Engineer: I want to understand which part of the target this binder covers, and what each swap does there. The target is a transglycosylase from Bacillales, and the sequence may be only one domain of it. The binder is a nanobody, and both chains are numbered sequentially from their first residue.
Target: MKTTCDAGCKKVFTITKFKTKKVKSGIEKTFFRCTHCKYEYVAYYSSAETLKLQKEMRQLHAKMRTGDINNLLKEEALLKAKVKQSMDDARRIAEG
Starting binder: QVQLVESGGGSVQAGGSLRLSCAASGSIFSIEDMGWYRQAPGKQRELVAAITSGGSTDYADFVKGRFTISRDNAKNTVYLQMNSLKPEDTAVYYCKALEVIPGRGPLPFNYWGQGTQVTVSS

Here is the predicted structure of the unmutated complex.
């Protein structure tokens, strides 16, 4: 995927790799860098709660592949909201 | 947040054709799978056709060569060419896209369109 380094050198670069590292106790960031100027772009933050919910999402999708998808659509939407909330909570801790 | 914009639905007579389109936007992550599902009143939502980013396709048995799925990866847009339409094809057609977020293992998010009505008159 190509993007512009809006916060750094303003050149177009290709996003090819994401890295994950610890930033606070129990909080990680997943990020990529501009290939020209190395400016770091954080894609999202995660916590232990995020990882737990990620496992639950994979399990739910496995059920949806083999079961009645209609009965699981609401559950999928609710779980996605929980994952996104956990990422936002982790971001606030990391930035705050 | 991924947004899906569907178009191309409508009414046709049996034997007619429609082309559905669905564009995905709002993600810096991979959109791995895209596809079409349908749901008629009182029935379960069912797969019609799916396509991977690599171009591999999967069709429901009821399609029987009448529909063709294709994809433009540069636009993250999926198309469904529907030919030889039958009254039993009448349904709301939903676009689906699978976003895969990298990290400590892939995190898959399904996104669903709002649906577009396809009505086939006899």
């Amino acid at each position: 995927m190509k993007t512009t380094c809006d916060a750094g050198c303003k050149k177009v670069f290709t996003i090819t790799k994401f890295k994950t590292k610890k930033v606070k106790s129990g909080i990680e960031k997943t990020f990529f860098r501009c290939t020209h100027c190395k400016y770091e772009y954080v894609a999202y933050y995660s916590s232990a709660e995020t990882l737990k919910l990620q496992k639950e999402m994979r399990q739910l999708h496995a059920k949806m592949r083999t079961g009645d998808i209609n009965n699981l659509l609401k559950e999928e939407a609710l779980l996605k909201a929980k994952v996104k909330q956990s990422m936002d909570d982790a971001r606030r801790i990391a930035e705050g | 947040q991924v947004q899906l914009v569907e178009s191309g639905g409508g009414s046709v007579q049996a034997g007619g054709s429609l082309r559905l389109s669905c564009a995905a936007s709002g993600s810096i992550f991979s959109i791995e799978d895209m596809g079409w599902y349908r749901q008629a009143p009182g029935k379960q939502r069912e797969l019609v056709a799916a396509i991977t980013s690599g171009g591999s396709t999967d069709y429901a048995d009821f399609v029987k060569g009448r529909f063709t799925i294709s994809r433009d990866n540069a636009k993250n847009t999926v198309y469904l060419q529907m030919n030889s339409l039958k009254p039993e094809d009448t349904a709301v057609y939903y676009c689906k896209a699978l976003e895969v977020i990298p990290g400590r293992g892939p995190l898959p998010f399904n996104y669903w369109g709002q649906g577009t009505q396809v009505t086939v008159s006899s």
What does the binder sit on?

Analyst: Two neighbouring surfaces. One is a greasy patch on the target's strands and the loop beside them, with I15, F18, F32, A43 and Y44. The binder's I28 and F29, in CDR1, pack there, along with I101 and P102 from CDR3. The other is a helical face that mixes greasy and charged residues. There the rest of CDR3 runs past the target's L51, Q54, M57, R58 and H61 towards E76, K80, V83 and K84, while framework residues Y37, R45 and W112 lean on I69 and L73. Across the middle, binder R104 forms a salt bridge with target E28. All of this, structures and outcomes alike, comes from a structure prediction model, not from measurement, and real binding may differ.

Engineer: Start with G103H, in the middle of CDR3. Is that design a weaker or stronger partner for the target?

Analyst: Apparently neither; it is predicted to rank level with the template, which stays as it is. G103 has only slight contact with the target's T20, T30 and Y44. H103 packs on Y44, S46, L51 and Q54, and hydrogen-bonds to S46 and Q54. Elsewhere, though, binder Q44 loses its hydrogen bond to D68 and W112 loses the one to E76. Those losses may offset what the larger, polar ring gains.

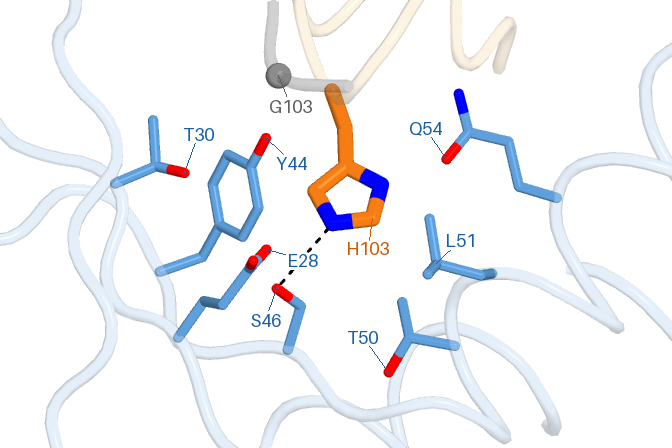
G103H, with the old side chain in gray, the new one in orange and target residues including Y44, S46, L51 and Q54 in blue. Each close-up shows one of several predicted models, with close polar atoms joined by dashes; the description keeps to bonds found in a majority of the models.

Engineer: Now Y111L, at the end of CDR3. Does it leave binding intact?

Analyst: No, it impairs binding badly, according to the prediction, so the template is unchanged. Y111 packs on the target's K80 and hydrogen-bonds to K84. L111 has no polar group to offer K84 and only grazes K80. Losing that polar contact is a likely part of the cost. R104 also stops packing on L51, and L107 on M57.

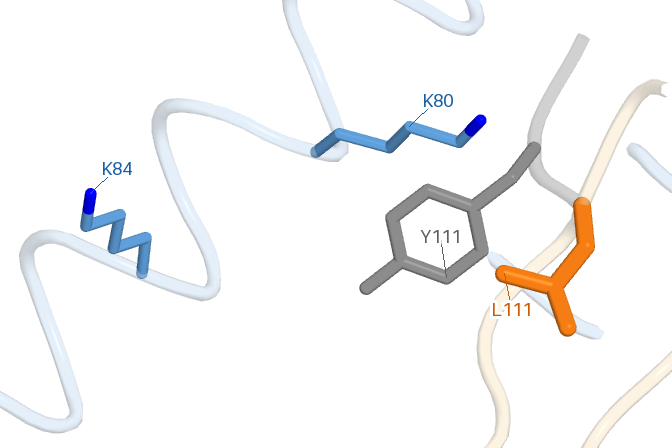
Y111L, drawn with target residues K80 and K84.

Engineer: S56T, over in CDR2. Does it undermine what the template already does well against the target?

Analyst: No, it is expected to keep pace, and the template stands. Neither S56 nor T56 has a steady contact with the target. The two side chains are both small and polar, so a small effect is unsurprising.

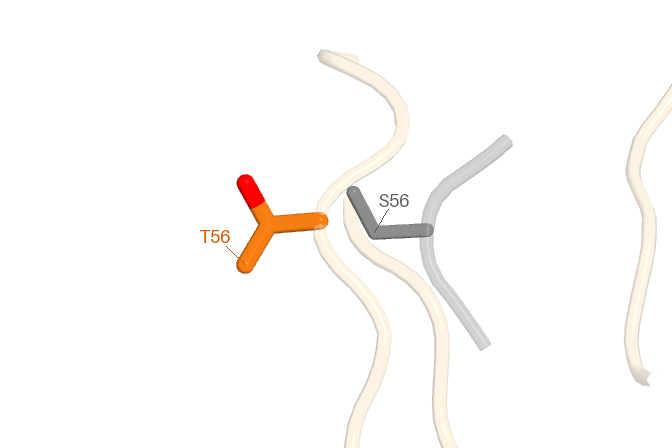
S56T, with no target residue close enough to be drawn.

Engineer: Back in CDR3, P108L. For binding to the target, is it an upgrade or a downgrade?

Analyst: An upgrade, by the prediction, and P108L joins the template. The contacts give a mixed account. P108 packs on the target's R58 and H61, while L108 only brushes M57 and H61. Next to it, L107 gains packing on Y44 and M87 but gives up M57, which F109 also loses. The new greasy contacts of L107 may help, but the contacts alone don't settle why this design ranks higher.

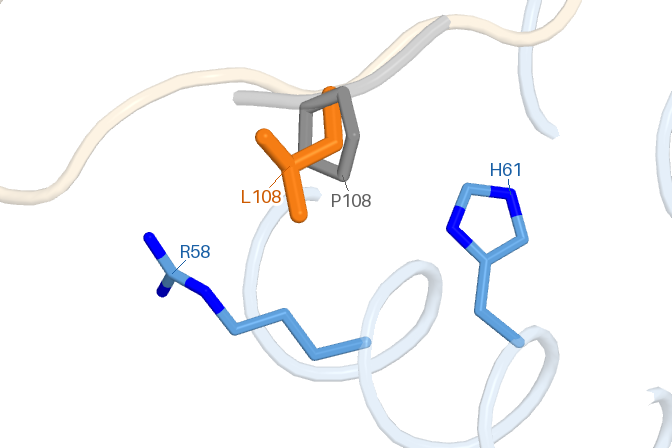
P108L, drawn with target residues R58 and H61.

Engineer: With L108 in place, take P106S. Would ordering it give me a better binder than I have now?

Analyst: No, an equivalent binder, as far as the model can tell, so P106 stays. In the template, the backbone of P106 hydrogen-bonds to the target's Q54 and R58. S106 keeps only loose contact with both, and R104 no longer packs on L51. Since the ranking holds, those contacts perhaps contribute little here.

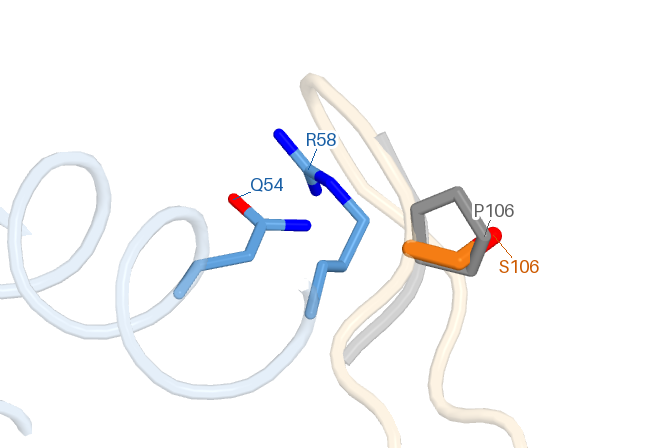
P106S, drawn with target residues Q54 and R58.

Engineer: R104K, at the residue facing E28. Weaker or stronger?

Analyst: Neither, it appears; the predicted ranking is about the same and R104 remains. K104 keeps the salt bridge with the target's E28, the packing on it, and the backbone hydrogen bond to Q54. What goes is the packing on L51. Both side chains are positively charged, which probably explains why the swap is tolerated.

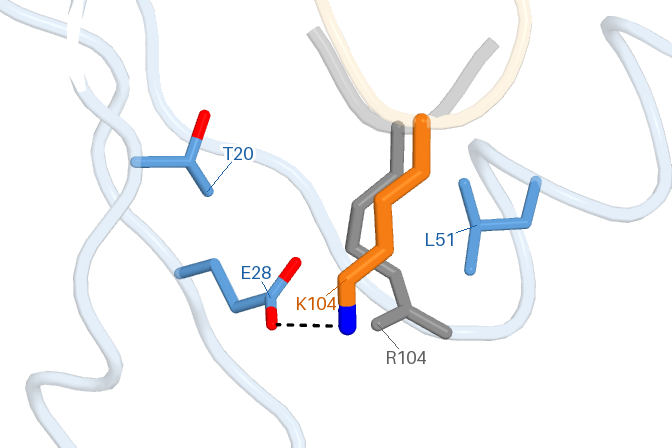
R104K, drawn with target residues T20, E28 and L51.

Engineer: Three swaps together in CDR3: P102F, R104W and L107Y. Does the set leave binding intact?

Analyst: No, the model expects it to impair binding severely, and none of the three is kept. In the template, P102 packs on the target's F18 and its backbone hydrogen-bonds to Y44. R104 holds E28, and L107 packs on Y44, Q54 and M87. With three large aromatic side chains instead, the model can't place the binder reliably, so there are no new contacts to interpret. W104 can't form the salt bridge with E28, which may matter, but the damage can't be assigned to any one swap.

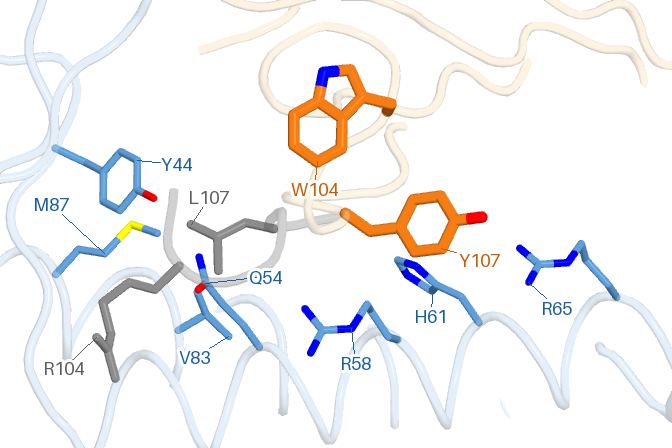
L107Y and R104W, drawn with target residues including Y44, Q54, R58 and M87.

Engineer: Another set of three: F29H in CDR1, with P102M and F109D in CDR3. Does it undermine what the template does well?

Analyst: Yes, and heavily, on the predicted ranking; the template doesn't change. H29 still packs on the target's F18 and A43. M102 packs on T16 and F18 but loses the backbone hydrogen bond to Y44. D109 trades F109's packing on K80, V83 and K84 for salt bridges with the two lysines. The whole binder shifts, and its E32, D33 and D58 pick up salt bridges with target arginines R58 and R65. Those extra charge pairs evidently don't make up for the disturbed fit, and the set doesn't show which swap is to blame.

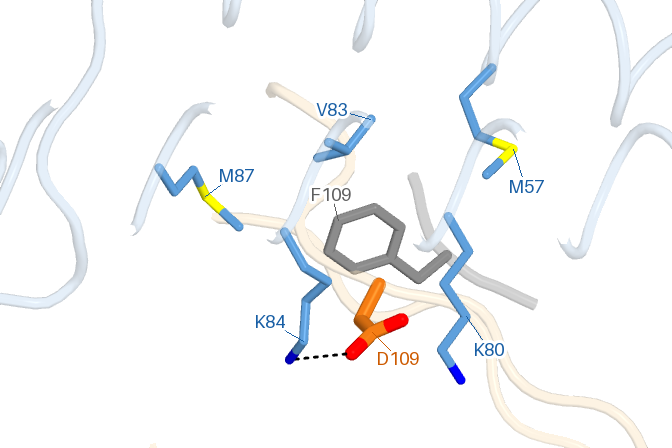
F109D, drawn with target residues including K80, V83 and K84.

Engineer: Position 111 again, this time Y111H. Upgrade or downgrade?

Analyst: Neither; the model sees a sideways move, and Y111 stays. H111 loses the hydrogen bond to the target's K84 and barely reaches K80, much as L111 does, yet this design holds its rank. Histidine is both polar and aromatic, as tyrosine is, and that may be what spares it. The listed contacts don't show how. I28 gains packing on I15, while P106 loses its backbone hydrogen bond to Q54.

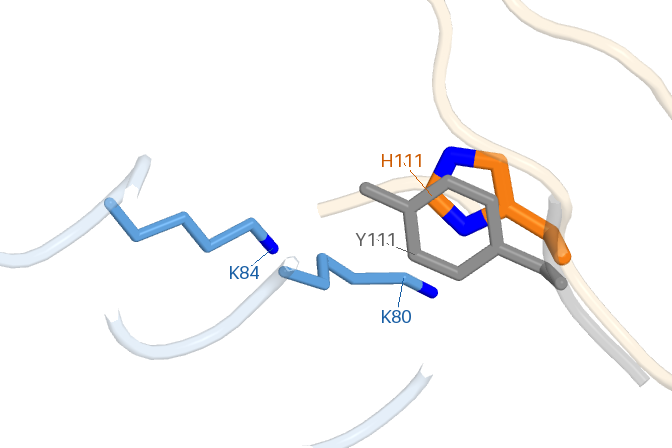
Y111H, drawn with target residues K80 and K84.

Engineer: Here two earlier swaps return with a new one: G103H, P106S and F109L together. Would ordering that give me a better binder than I have now?

Analyst: Yes, a better binder, by the prediction, and all three swaps enter the template. H103 packs on the target's Y44, S46, T50 and L51, and hydrogen-bonds to S46 and Q54. S106 keeps the backbone hydrogen bonds to Q54 and R58. L109 holds on to K80 but gives up V83 and K84. In CDR1, I28 adds packing on I15 and A43. The new contacts of H103 are a plausible source of the gain, but G103H and P106S each ranked level when tried alone on earlier templates, and F109L has no trial of its own. The credit belongs to the set.

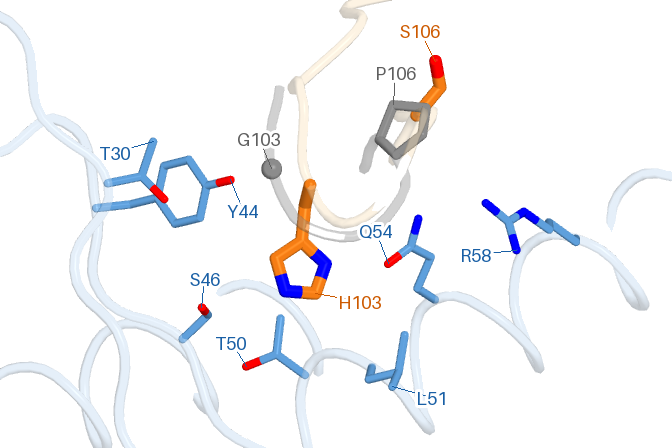
G103H and P106S, drawn with target residues including Y44, S46, L51 and Q54.

Engineer: On that new template, S30F in CDR1. Is it a weaker or stronger partner?

Analyst: Weaker, it appears, and by a wide margin in the prediction; S30 stays. S30 has no steady contact with the target, and F30 gains no more than a light touch on M1. Meanwhile its neighbour I28 stops packing on I15, F18 and F32. A large aromatic ring at position 30 probably crowds I28 out of the greasy patch.

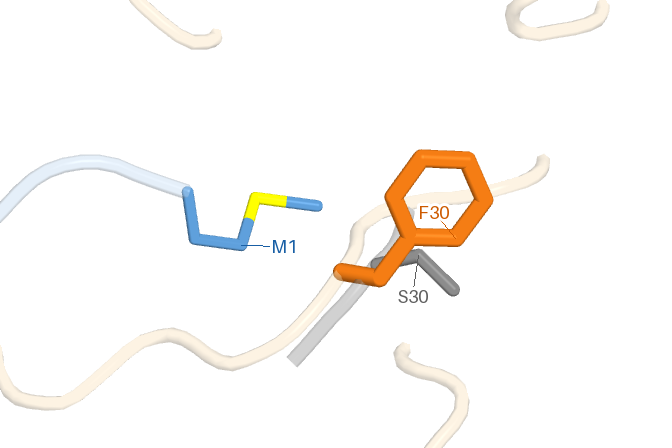
S30F, drawn with target residue M1.

Engineer: S56T once more, now on the current template. Does it leave binding intact?

Analyst: Yes, essentially untouched, on the model's reckoning, and S56 remains. As before, neither side chain has a steady contact with the target. The same swap ranks level on two different templates, which fits a position facing away from the interface.

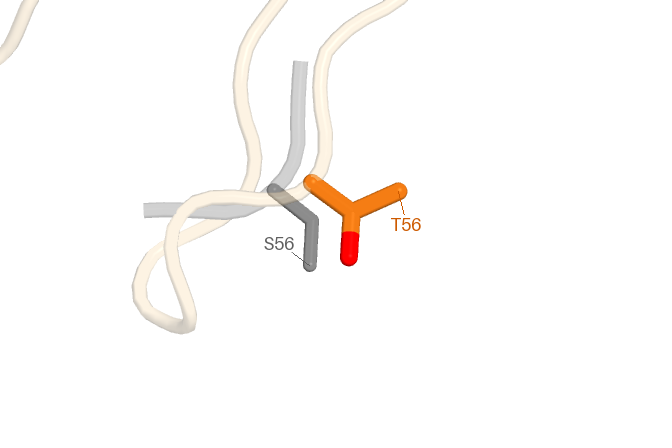
S56T on the current template, with no target residue close enough to be drawn.

Engineer: V100S, near the start of CDR3. Does it undermine the template?

Analyst: Yes, it is predicted to be plainly worse, so V100 is kept. Neither V100 nor S100 has a steady contact with the target, so any effect must be indirect. I28 loses A43, H103 loses T50 and L109 loses K80. New salt bridges, from D33 to R65 and from K96 to E76, don't rescue the ranking. Why a smaller, polar side chain here should cause this isn't clear from the contacts.

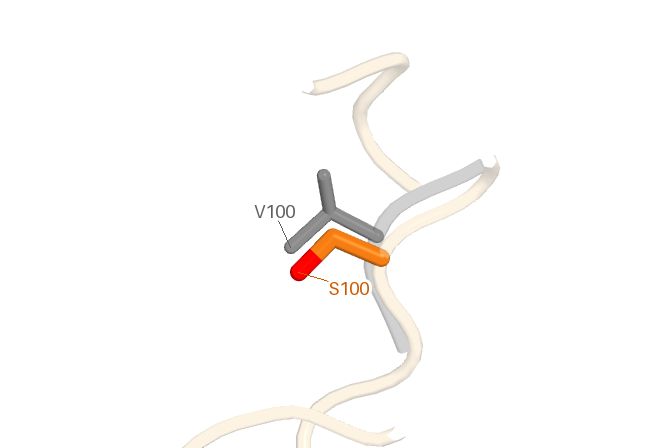
V100S, with no target residue close enough to be drawn.

Engineer: D58N, in CDR2. Upgrade or downgrade?

Analyst: A downgrade, and a large one in the model's ranking; D58 stays. The swap removes a negative charge, but D58 has no steady contact with the target in the template, and neither does N58. I28 stops packing on A43, and H103 loses its packing on T50 and its hydrogen bond to Q54. Those losses fit the direction of the result but hardly explain its size.

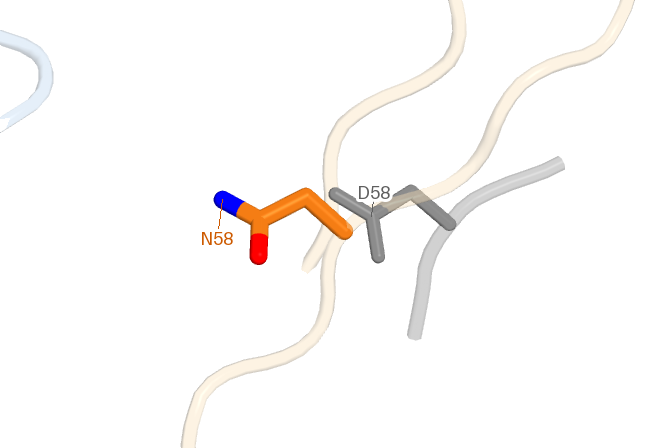
D58N, with no target residue close enough to be drawn.

Engineer: Y111V, then. Would ordering it give me a better binder?

Analyst: No, a much worse one, if the prediction holds, and Y111 is retained. V111 loses the hydrogen bond to the target's K84 and hardly meets K80. Q44 gains a hydrogen bond to N70, without rescuing the design. Valine and leucine both fall far behind here while histidine holds level, so the likely problem is a side chain that is neither polar nor aromatic. The three were tried on different templates, however.

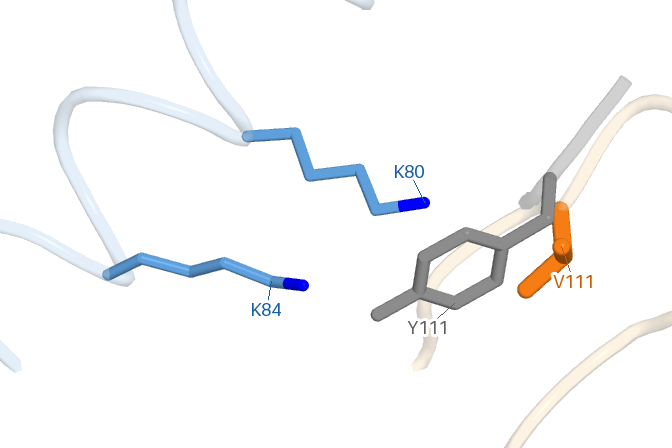
Y111V, drawn with target residues K80 and K84.

Engineer: F29D, in CDR1. Weaker or stronger?

Analyst: Weaker, by a large predicted margin, so F29 stays. F29 packs on the target's F18, A43 and Y44, and D29 keeps only F18. A negative charge is a poor match for that greasy patch, which likely accounts for much of the drop. The binder also shifts: I28 loses F32, P102 loses its backbone hydrogen bond to Y44, and H103 no longer packs on Y44. D33 and D58 gain salt bridges with R65, but the design still falls well short.

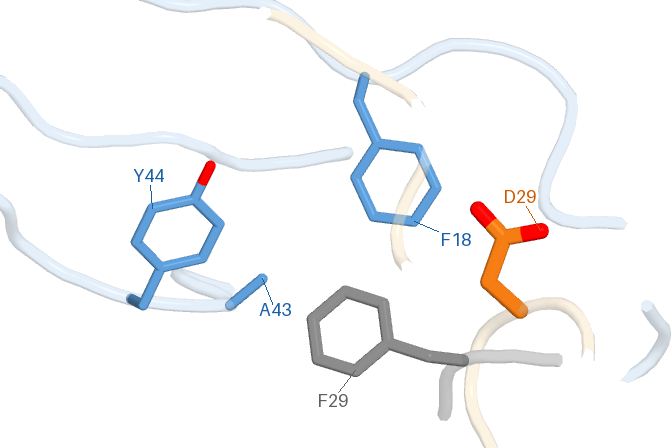
F29D, drawn with target residues F18, A43 and Y44.

Engineer: And L98T, at the start of CDR3. Does it leave binding intact?

Analyst: Yes, and the model expects it to improve binding, so L98T joins the template. Neither L98 nor T98 has a steady contact with the target. I101 gains packing on M87, and the backbone of H103 gains a hydrogen bond to Y44. Against that, S106 loses its backbone bond to R58, and L107 its packing on V83. The benefit seems to be indirect, and the contacts don't explain it further.

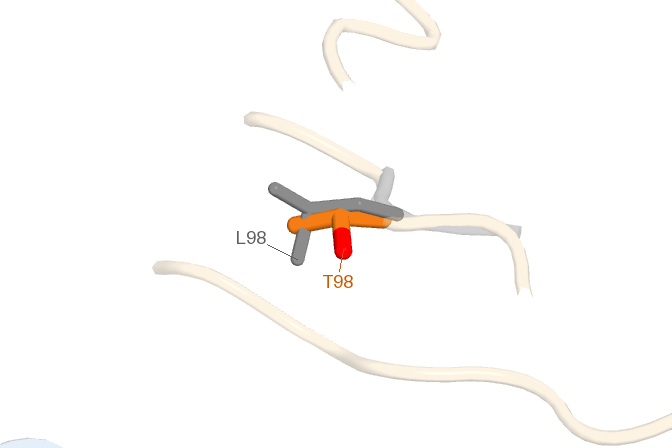
L98T, with no target residue close enough to be drawn.

Engineer: So which design comes out on top?

Analyst: The template as it now stands, with L98T, G103H, P106S, P108L and F109L. It is predicted to be far better than the starting binder.
Best design: QVQLVESGGGSVQAGGSLRLSCAASGSIFSIEDMGWYRQAPGKQRELVAAITSGGSTDYADFVKGRFTISRDNAKNTVYLQMNSLKPEDTAVYYCKATEVIPHRGSLLLNYWGQGTQVTVSS

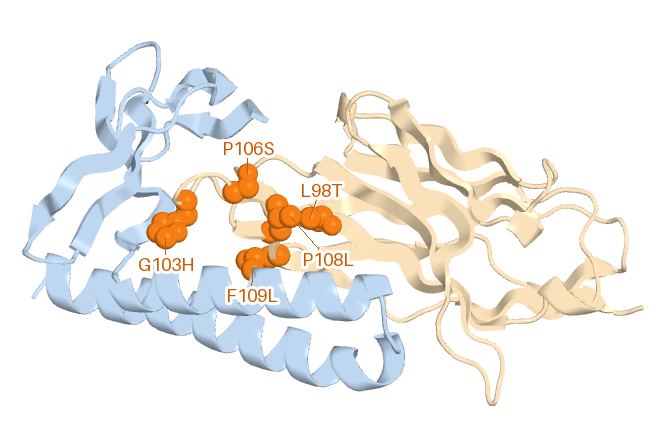
The whole final complex, with the target in pale blue, the binder in pale orange and the side chains that differ from the start as orange spheres.

Engineer: What does this target want from a binder, then?

Analyst: The predictions favor greasy side chains in CDR1 against the target's I15, F18, F32, A43 and Y44. I28 and F29 fill that role. Avoid a negative charge at 29, and keep 30 small, since phenylalanine there costs I28 its grip.

In CDR3, position 104 should be positively charged to pair with E28; arginine and lysine rank alike. Position 111, beside K80 and K84, suits tyrosine, tolerates histidine, and does badly with leucine or valine. A polar ring at 103 can reach S46 and Q54, though its benefit shows only in company with S106 and L109. Leucine at 108 is favored on its own evidence. Aspartate at 109 and bulky aromatics at 102, 104 and 107 appear only in failing sets, so be wary of them without blaming any one.

N110 and W112, which both bond to E76, also look important, as do Y37 and R45 beside I69 and L73, but no swap tests them.

Finally, don't treat residues away from the interface as free to change. The predictions favor keeping D58 and V100 and putting threonine at 98, while 56 accepts serine or threonine equally. And extra salt bridges are no guarantee: several designs gain them and still rank worse.